Scientist: The target is a PfkB family carbohydrate kinase domain-containing protein.

Target sequence: MNARAVTVTLNPAIDQTVRLASLRPGHVHRARSSRDDAGGKGINVAACLADWGVPTAALGVLGGGNDGVFGALFSTRGIVDGCLRIPGSTRTNIKLVDEDNGETTDINLPGLALDDTALDAVSRRLGALLLPGLPGCCPAACRLDCRPMHGRDCRRRPPRRCARAAGHQRRRTCGCIE

Starting minibinder: SNLVEVELPNRNGVKFIVVTEADEYTPAKPGGEAEFTVEDLRITFYFDEQGRLTDVRIRRLTEEELAQ

Co-folded model of the target and the binder:
């Protein structure tokens, strides 16, 4: 990964700004405009760093159902997109702007549901991107496929478990270290 | 919003990692861990004795841990 700064965002958001004349609870409103922006503080930090010329990667998790606004931001700003996509939609923070009185009202929708499978996938994604010299395993997983040799054969390791008990943690990262 | 300056073992030049919207942060010492809490999730970065990143893991906090 070609980056000097990395952001990690585990609770991303889309910021939706809805402008209307007067907000009246209990009534139907006809919005004047609506706009979606990639949100979340990590995404904004990444955009600022990229604007300052710092090579930046954005890591974390996004809902696959509405990731277009993030992809556009990353492409436009030259940010390396390291985010994992999972089923569902990234939460939306709705800001209702009452243009008659200048007040805003926020409605924050619930975020992505990260079950244990998704957490494992995000963890592996972070490890793969932050620690690319590893053979795709964390130290605990090395007992599955590592022999103590530290050549680059690990990229061809069989999917079956490691038969040799190299029995080693290294500090490692499994025996394919840098 | 918390910043961790790191050196990665693969020499790719990453200087720091920002974990955004972290509620808590416990800094690492050499051979230790840096922890961040984001809502009910804990992300932990592991370092060797030279201060290099060696692993990263995410887990969900238990109800007991959240009640703290």
């Amino acid at each position: 990964m070609n980056a000097r700064a990395v952001t990690v965002t585990l609770n991303p958001a889309i910021d939706q700004t809805v402008r209307l004349a007067s907000l009246r609870p209990g009534h139907v409103h006809r919005a004047r405009s609506s706009r979606d922006d990639a949100g979340g503080k990590g995404i904004n930090v990444a955009a600022c760093l990229a604007d300052w010329g710092v090579p930046t990667a954005a890591l974390g998790v996004l809902g696959g159902g509405n990731d277009g606004v993030f992809g556009a931001l990353f492409s436009t700003r030259g940010i390396v997109d390291g985010c994992l996509r999972i089923p569902g939609s990234t939460r939306t923070n709705i800001k209702l702007v009452d243009e008659d009185n200048g007040e805003t009202t926020d409605i924050n929708l619930p975020g992505l549901a990260l079950d244990d499978t998704a957490l494992d996938a995000v963890s592996r994604r972070l490890g793969a991107l932050l620690l690319p010299g590893l053979p795709g395993c964390c130290p605990a997983a090395c007992r599955l496929d590592c022999r103590p040799m530290h050549g680059r054969d690990c990229r061809r390791r069989p999917p079956r478990r490691c038969a040799r008990a190299a029995g080693h943690q290294r500090r490692r990262t499994c025996g394919c270290i840098e | 919003s918390n910043l961790v300056e790191v050196e990665l073992p693969n020499r790719n030049g990453v200087k720091f990692i920002v974990v955004t919207e972290a509620d808590e942060y416990t800094p690492a010492k050499p051979g230790g861990e840096a922890e961040f809490t984001v809502e009910d999730l804990r992300i932990t970065f592991y370092f060797d004795e030279q201060g290099r990143l060696t692993d990263v893991r995410i887990r969900r906090l238990t109800e007991e841990e959240l009640a703290q």

All structures and binding effects here are predictions from modelled interfaces, not measurements.

What does V19T, in the binder's second strand, do?

Colleague: The candidate ranks lower than the starting design, which stays as the template. Binder Val19 only grazes target Val8, and with threonine the binder cannot be placed reliably. The substitution trades a methyl for a hydroxyl, so added polarity may be the cost, but so faint a contact explains little.

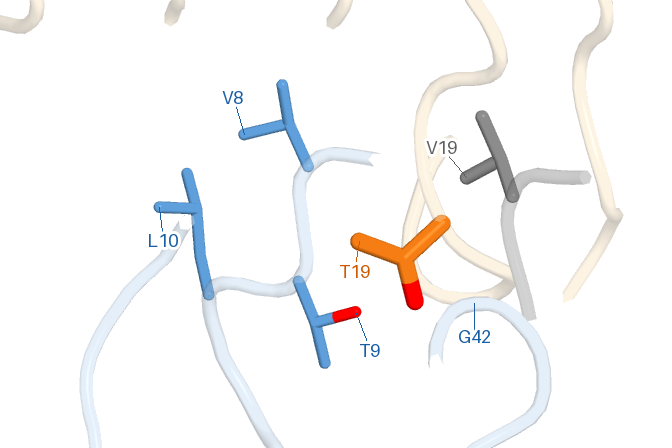
V19T is shown with the old side chain gray, the new one orange, and target Val8, Thr9, Leu10 and Gly42 blue. Dashes in these pictures mark polar contacts in a single prediction; the text counts only contacts that most of the models share.

Scientist: What about F16L in strand two, with I58N and R60W in strand six?

Colleague: The predicted effect is strongly negative. In the template, binder Phe16 rests on target Ala5 and Leu49, Ile58 on target Leu10, Val122 and Leu126, and Arg60 hydrogen-bonds to the target's Leu114 backbone. The candidate has no dependable pose. Polar asparagine seems ill suited to a hydrophobic patch, though any of the three could be responsible.

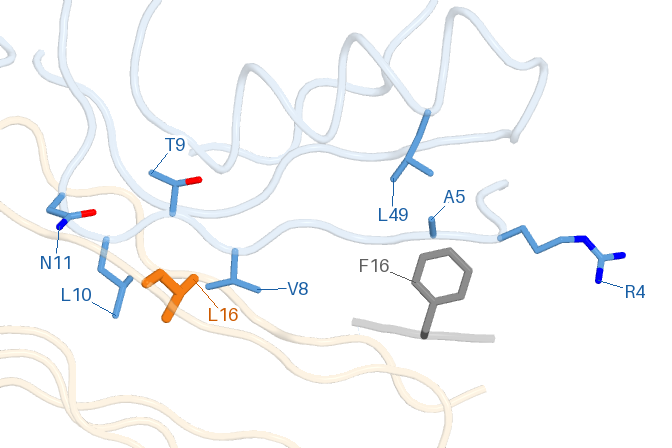
F16L is laid onto the earlier pose, near target Arg4, Ala5 and Leu49.

Scientist: And V14D and I17L in strand two, plus V56P in strand six?

Colleague: This is a far better predicted binder, and it becomes the template. The pose is different. Binder residue 17 leaves target Leu130 to lie against Ala5 and form backbone hydrogen bonds with Arg4 and Val6. Binder Val19 now pairs with target Val6 and Val8, as Val18 did before, so the strand pairing has changed register.

Binder Asp14 gives up valine's contact with target Val6, while Pro56 keeps the contact with target Leu126 and adds Gly127. The new alignment plausibly underlies the gain, but no single substitution can take the credit.

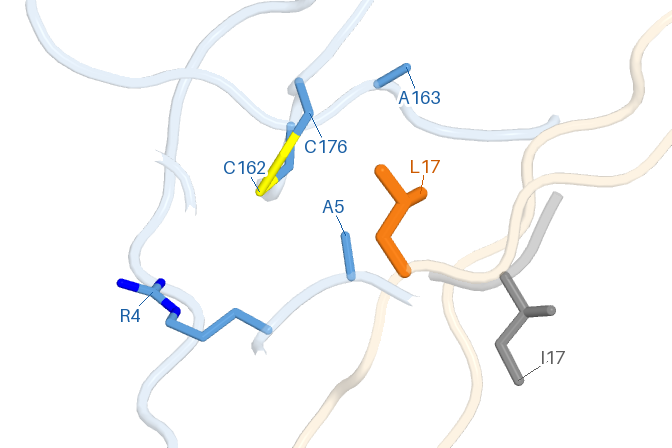
I17L is shown with the old binder laid onto the new pose, near target Arg4 and Ala5.

Scientist: How does the loop substitution G51M fare?

Colleague: It ranks higher and is carried forward. Neither glycine nor methionine makes lasting contact with the target. The pose shifts, and binder Thr20 stops resting against target Val8, but the contacts do not explain the improvement.

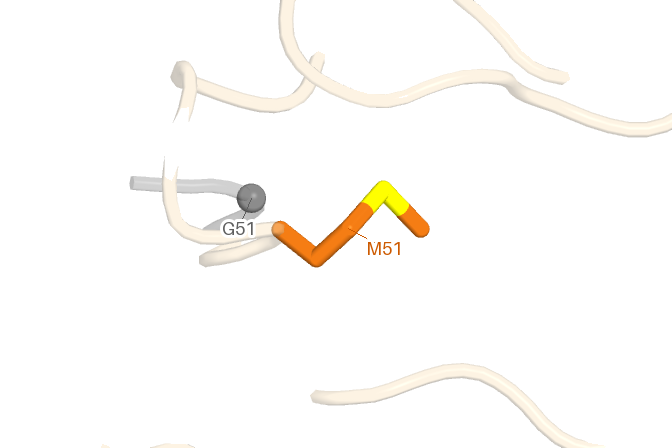
G51M is shown with no target residue near enough to draw.

Scientist: What happens with E21D, in strand two?

Colleague: It is expected to hurt, so Glu21 stays. That binder glutamate lies against target Lys41, whereas the shorter aspartate only skims Lys41 and Val8. The pose shifts, and binder Thr20 settles back against target Val8. The charge is unchanged, so shorter reach or aspartate's weaker preference for strands may matter.

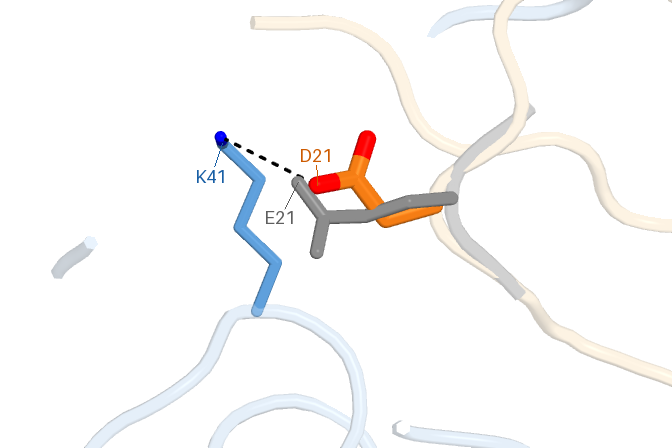
E21D is shown beside target Lys41, with the old binder laid onto the new pose.

Scientist: Back at binder position 19, what does V19S do?

Colleague: It gives a poorer predicted binder. Serine keeps the backbone hydrogen bonds to target Val6 and Val8 but loses valine's contacts with Thr7 and Val45. New contacts, from binder Leu3 to target Val45 and from binder Arg11 and Asn12 to target Pro132, do not make up for it. Together with the threonine result, this suggests that the position prefers a nonpolar side chain.

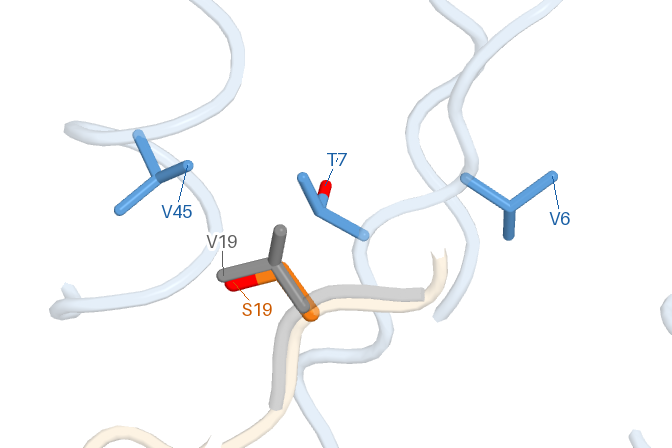
V19S is shown with target Val6, Thr7 and Val45.

Scientist: How about R57Y, in strand six?

Colleague: The ranking is about the same, and the template stands. Binder Arg57 hardly reaches target Ser123, while tyrosine leans against it. However, the pose shifts and binder Ile58 loses target Val122, so one contact may simply be traded for another.

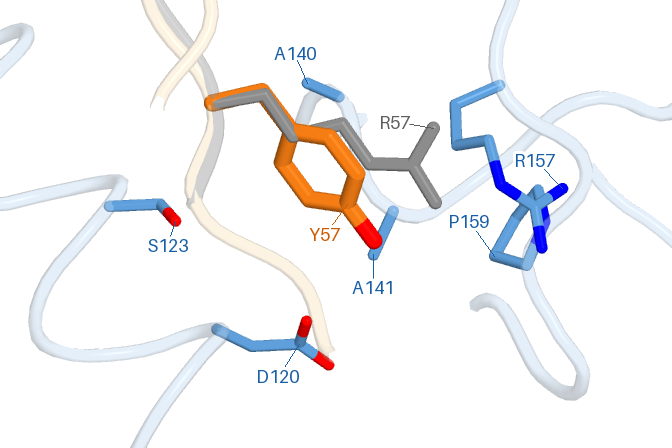
R57Y is shown near target Asp120 and Ser123, with the old binder laid onto the new pose.

Scientist: What comes of combining L3V, L17I and R59F, in strands one, two and six?

Colleague: The predicted effect is neutral, and none is kept. Binder Val3 still meets target Lys41, Ile17 reproduces leucine's contacts with target Arg4, Ala5 and Val6, and Phe59 is as marginal to target Leu119 as arginine is. The pose shifts, parting binder Ile58 from target Leu126. Since isoleucine is the original residue at 17, the new strand pairing apparently does not require leucine.

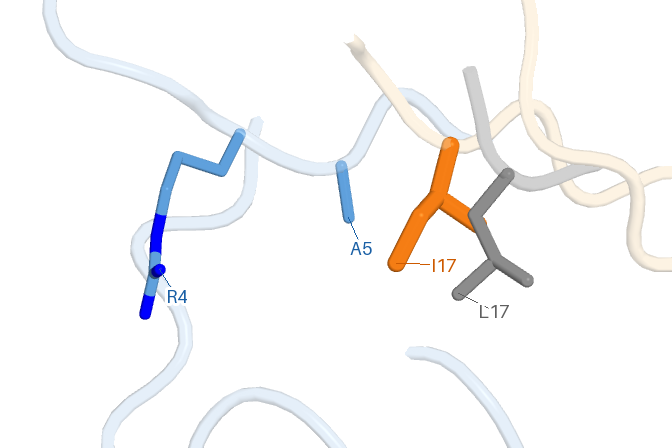
L17I is shown with target Arg4 and Ala5.

Scientist: And L3K together with R59A and R60I?

Colleague: That is a large predicted loss, and no reliable pose emerges. In the template, binder Leu3 touches target Lys41, Arg59 grazes target Leu119, and Arg60 hydrogen-bonds to the target's Leu114 backbone. Lysine at 3 could repel Lys41, and isoleucine's side chain cannot donate a hydrogen bond. Either is plausible, but the effects cannot be separated.

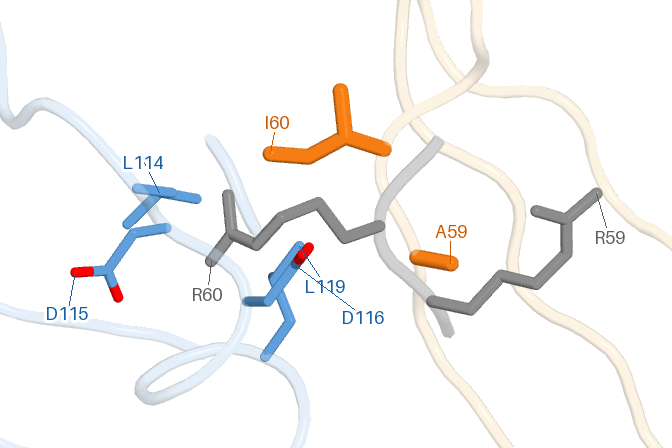
R60I and R59A are shown with target Leu114, Asp115, Asp116 and Leu119.

Scientist: What does R60G do alone?

Colleague: It ranks lower, so arginine remains. The hydrogen bond to the target's Leu114 backbone disappears, leaving only a faint touch on Leu119. Arginine's long reach and hydrogen-bond donors probably help secure this end of strand six, although glycine may also loosen the strand itself.

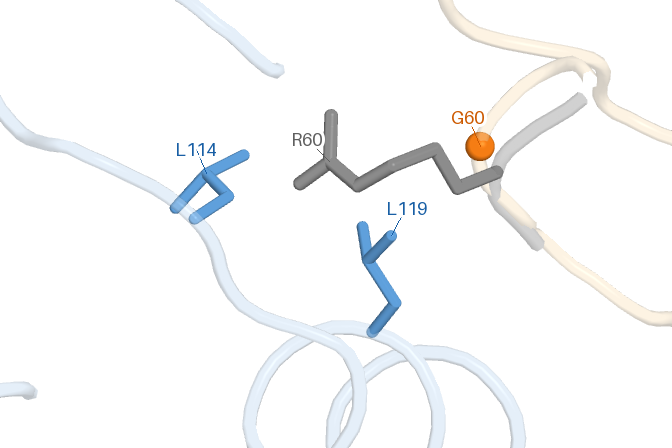
R60G is shown with target Leu114 and Leu119.

Scientist: What about D55S, toward the other end of that strand?

Colleague: It is expected to help, and it joins the template. Binder Asp55 has no persistent target contact, while serine just brushes target Leu131. Elsewhere, binder Phe16 gains contact with target Val6. Removing a negative charge beside a hydrophobic surface may let the region settle, since serine's own contact seems too slight to account for the gain.

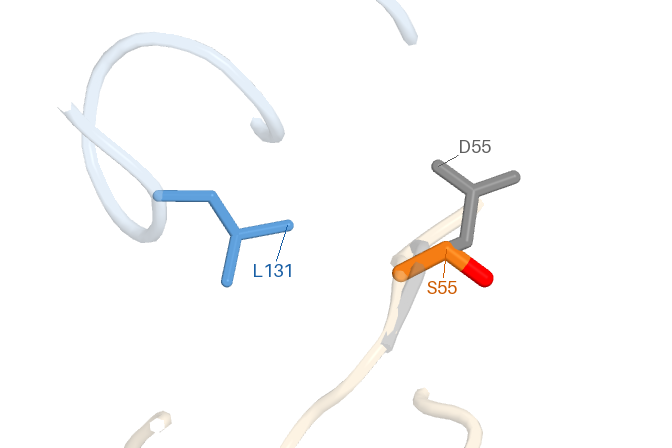
D55S is shown with target Leu131.

Scientist: How does L41Y in strand five do, along with S55I and R60Y?

Colleague: The predicted effect is negative, so the template holds. Binder Tyr41 keeps leucine's contact with target Leu10 but loses Leu119, and Ile55 still only brushes target Leu131. Binder Tyr60 retains the hydrogen bond to target Leu114 and lies against Leu114, Asp115 and Leu119.

Nearby, binder Ile43 loses target Leu10, and Ile58 exchanges target Leu126 for Leu119. The bulky rings may disturb the hydrophobic cluster, though no one substitution can be blamed.

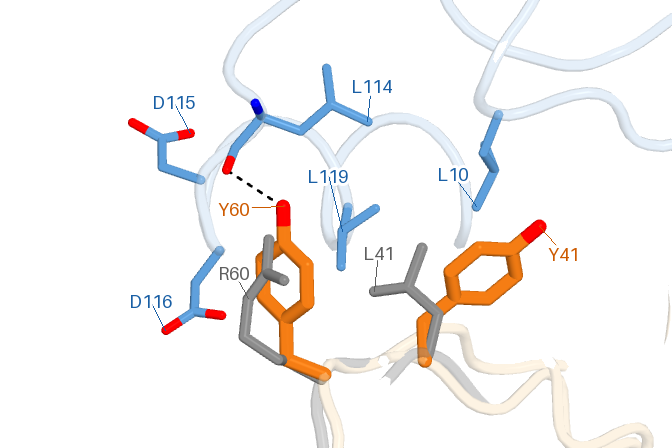
R60Y and L41Y are shown with target Leu10, Leu114, Asp115 and Leu119.

Scientist: And S55R by itself?

Colleague: The prediction is essentially unchanged, and serine stays. Arginine, like serine, makes only glancing contact with target Leu131. As a large positive residue does about as well as a small neutral one, the earlier gain probably owes more to removing aspartate than to adding serine.

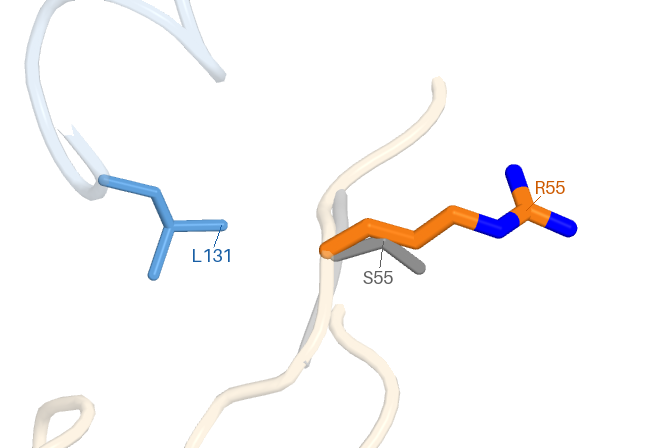
S55R is shown with target Leu131.

Scientist: Returning to strand two, what does E21L do?

Colleague: It ranks about level with the template and is not adopted. Binder Glu21 forms a salt bridge with target Lys41 in this template, while leucine only skims Lys41 and Val8. The backbone hydrogen bond from binder Ser1 to Lys41 also goes. The salt bridge therefore looks dispensable, and lost contact alone is unlikely to explain E21D. Leucine suits a strand better than aspartate does, which could reconcile the two results.

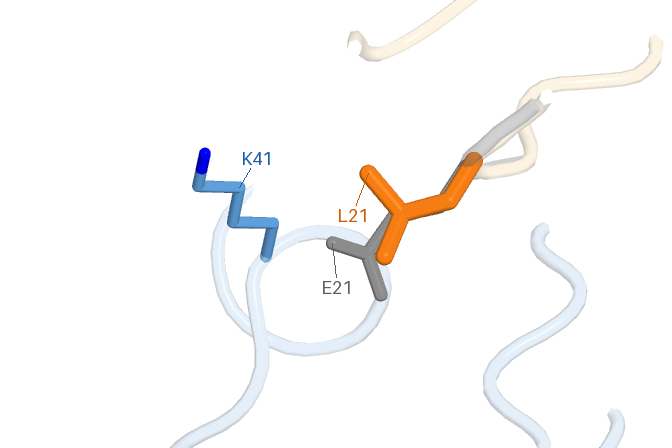
E21L is shown with target Lys41.

Scientist: What is the effect of L3F, in strand one?

Colleague: The candidate is a far poorer predicted binder. Binder Leu3 touches target Lys41, and phenylalanine extends to Gly42 and Val45 as well. But the pose shifts: although binder Thr20 gains target Val8, binder Ser1 and Glu21 lose contacts with target Lys41, and Phe16 loses target Val6. The ring may wedge against this helix and displace the binder, so more local contact need not mean a better interface.

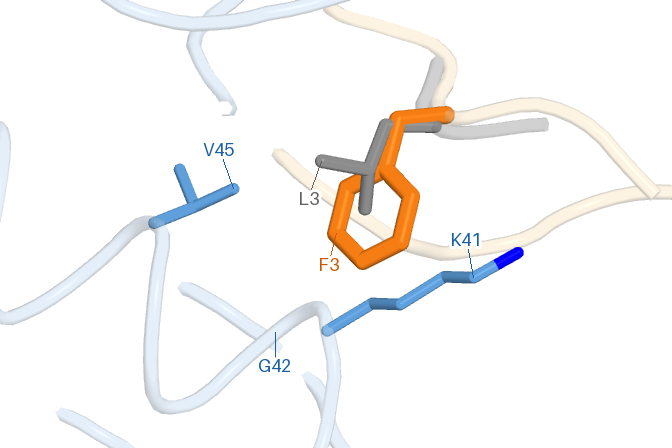
L3F is shown near target Lys41, Gly42 and Val45, with the old binder laid onto the new pose.

Scientist: What about L41G and R60M, with L53P in a loop?

Colleague: That candidate ranks far lower and is set aside. Binder Leu41 covers target Leu10 and Leu119, and Leu53 covers target Leu130 and Leu131. Their replacements only graze Leu10 and Leu131, respectively. Binder Met60 touches target Leu10, Leu114 and Leu119 but lacks arginine's hydrogen bond.

The shifted pose brings some new contacts, yet binder Ser1 and Leu3 lose target Lys41, and Val19 loses its backbone bond to target Val8. Stripping two hydrophobic anchors is a likely cause, though not an isolated one.

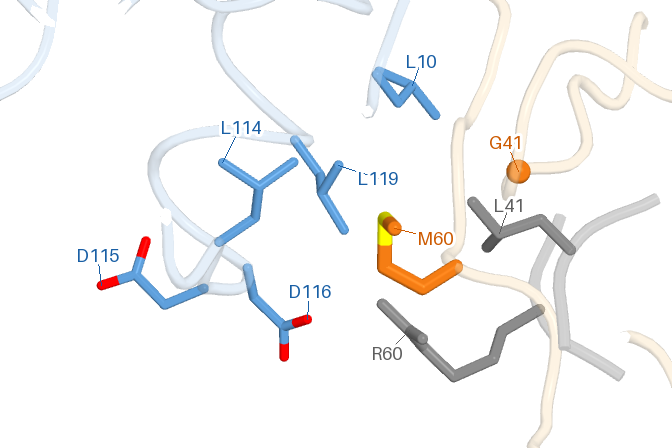
R60M and L41G are shown with target Leu10, Leu114 and Leu119.

Scientist: Which design is best overall?

Colleague: The template carrying V14D, I17L, G51M, D55S and V56P. It ranks far higher than the start, and its interface is predicted with confidence.

Final sequence: SNLVEVELPNRNGDKFLVVTEADEYTPAKPGGEAEFTVEDLRITFYFDEQMRLTSPRIRRLTEEELAQ

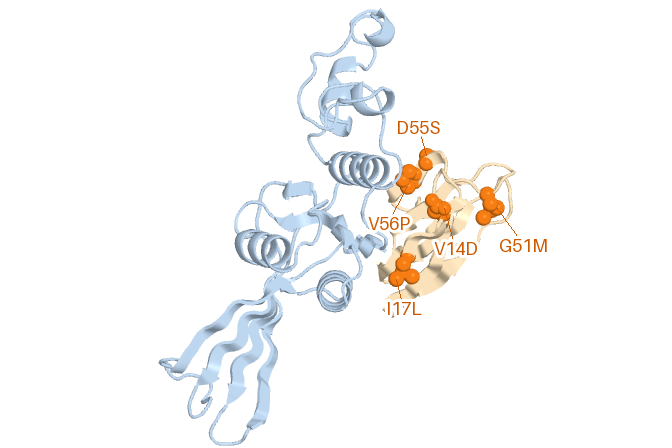
The whole final complex is shown with the target pale blue, the binder pale orange, and side chains that differ from the start as orange spheres.

Scientist: So what does this target want from a binder?

Colleague: The predictions favor a binder strand paired with target Arg4, Val6 and Val8 through the backbones of residues 17 and 19. Leucine or isoleucine appears to serve at 17, while 19 does best with nonpolar valine against target Thr7 and Val45.

They also favor a hydrophobic face, with binder Phe16, Leu41, Ile43, Phe45, Leu53, Pro56 and Ile58 covering the surface around target Leu10, Leu119, Leu126 and Leu130. Support for these comes from modelled contacts and combined substitutions only. At the edges, the favored choices are binder Arg60, reaching the target's Leu114 backbone, and a modest aliphatic side chain at 3, beside target Lys41.

Binder positions 21, 55 and 57 allow some variety. The predictions argue against aspartate at 21 or 55, small polar residues at 19, phenylalanine at 3, glycine at 60, and combinations that thin out the hydrophobic face.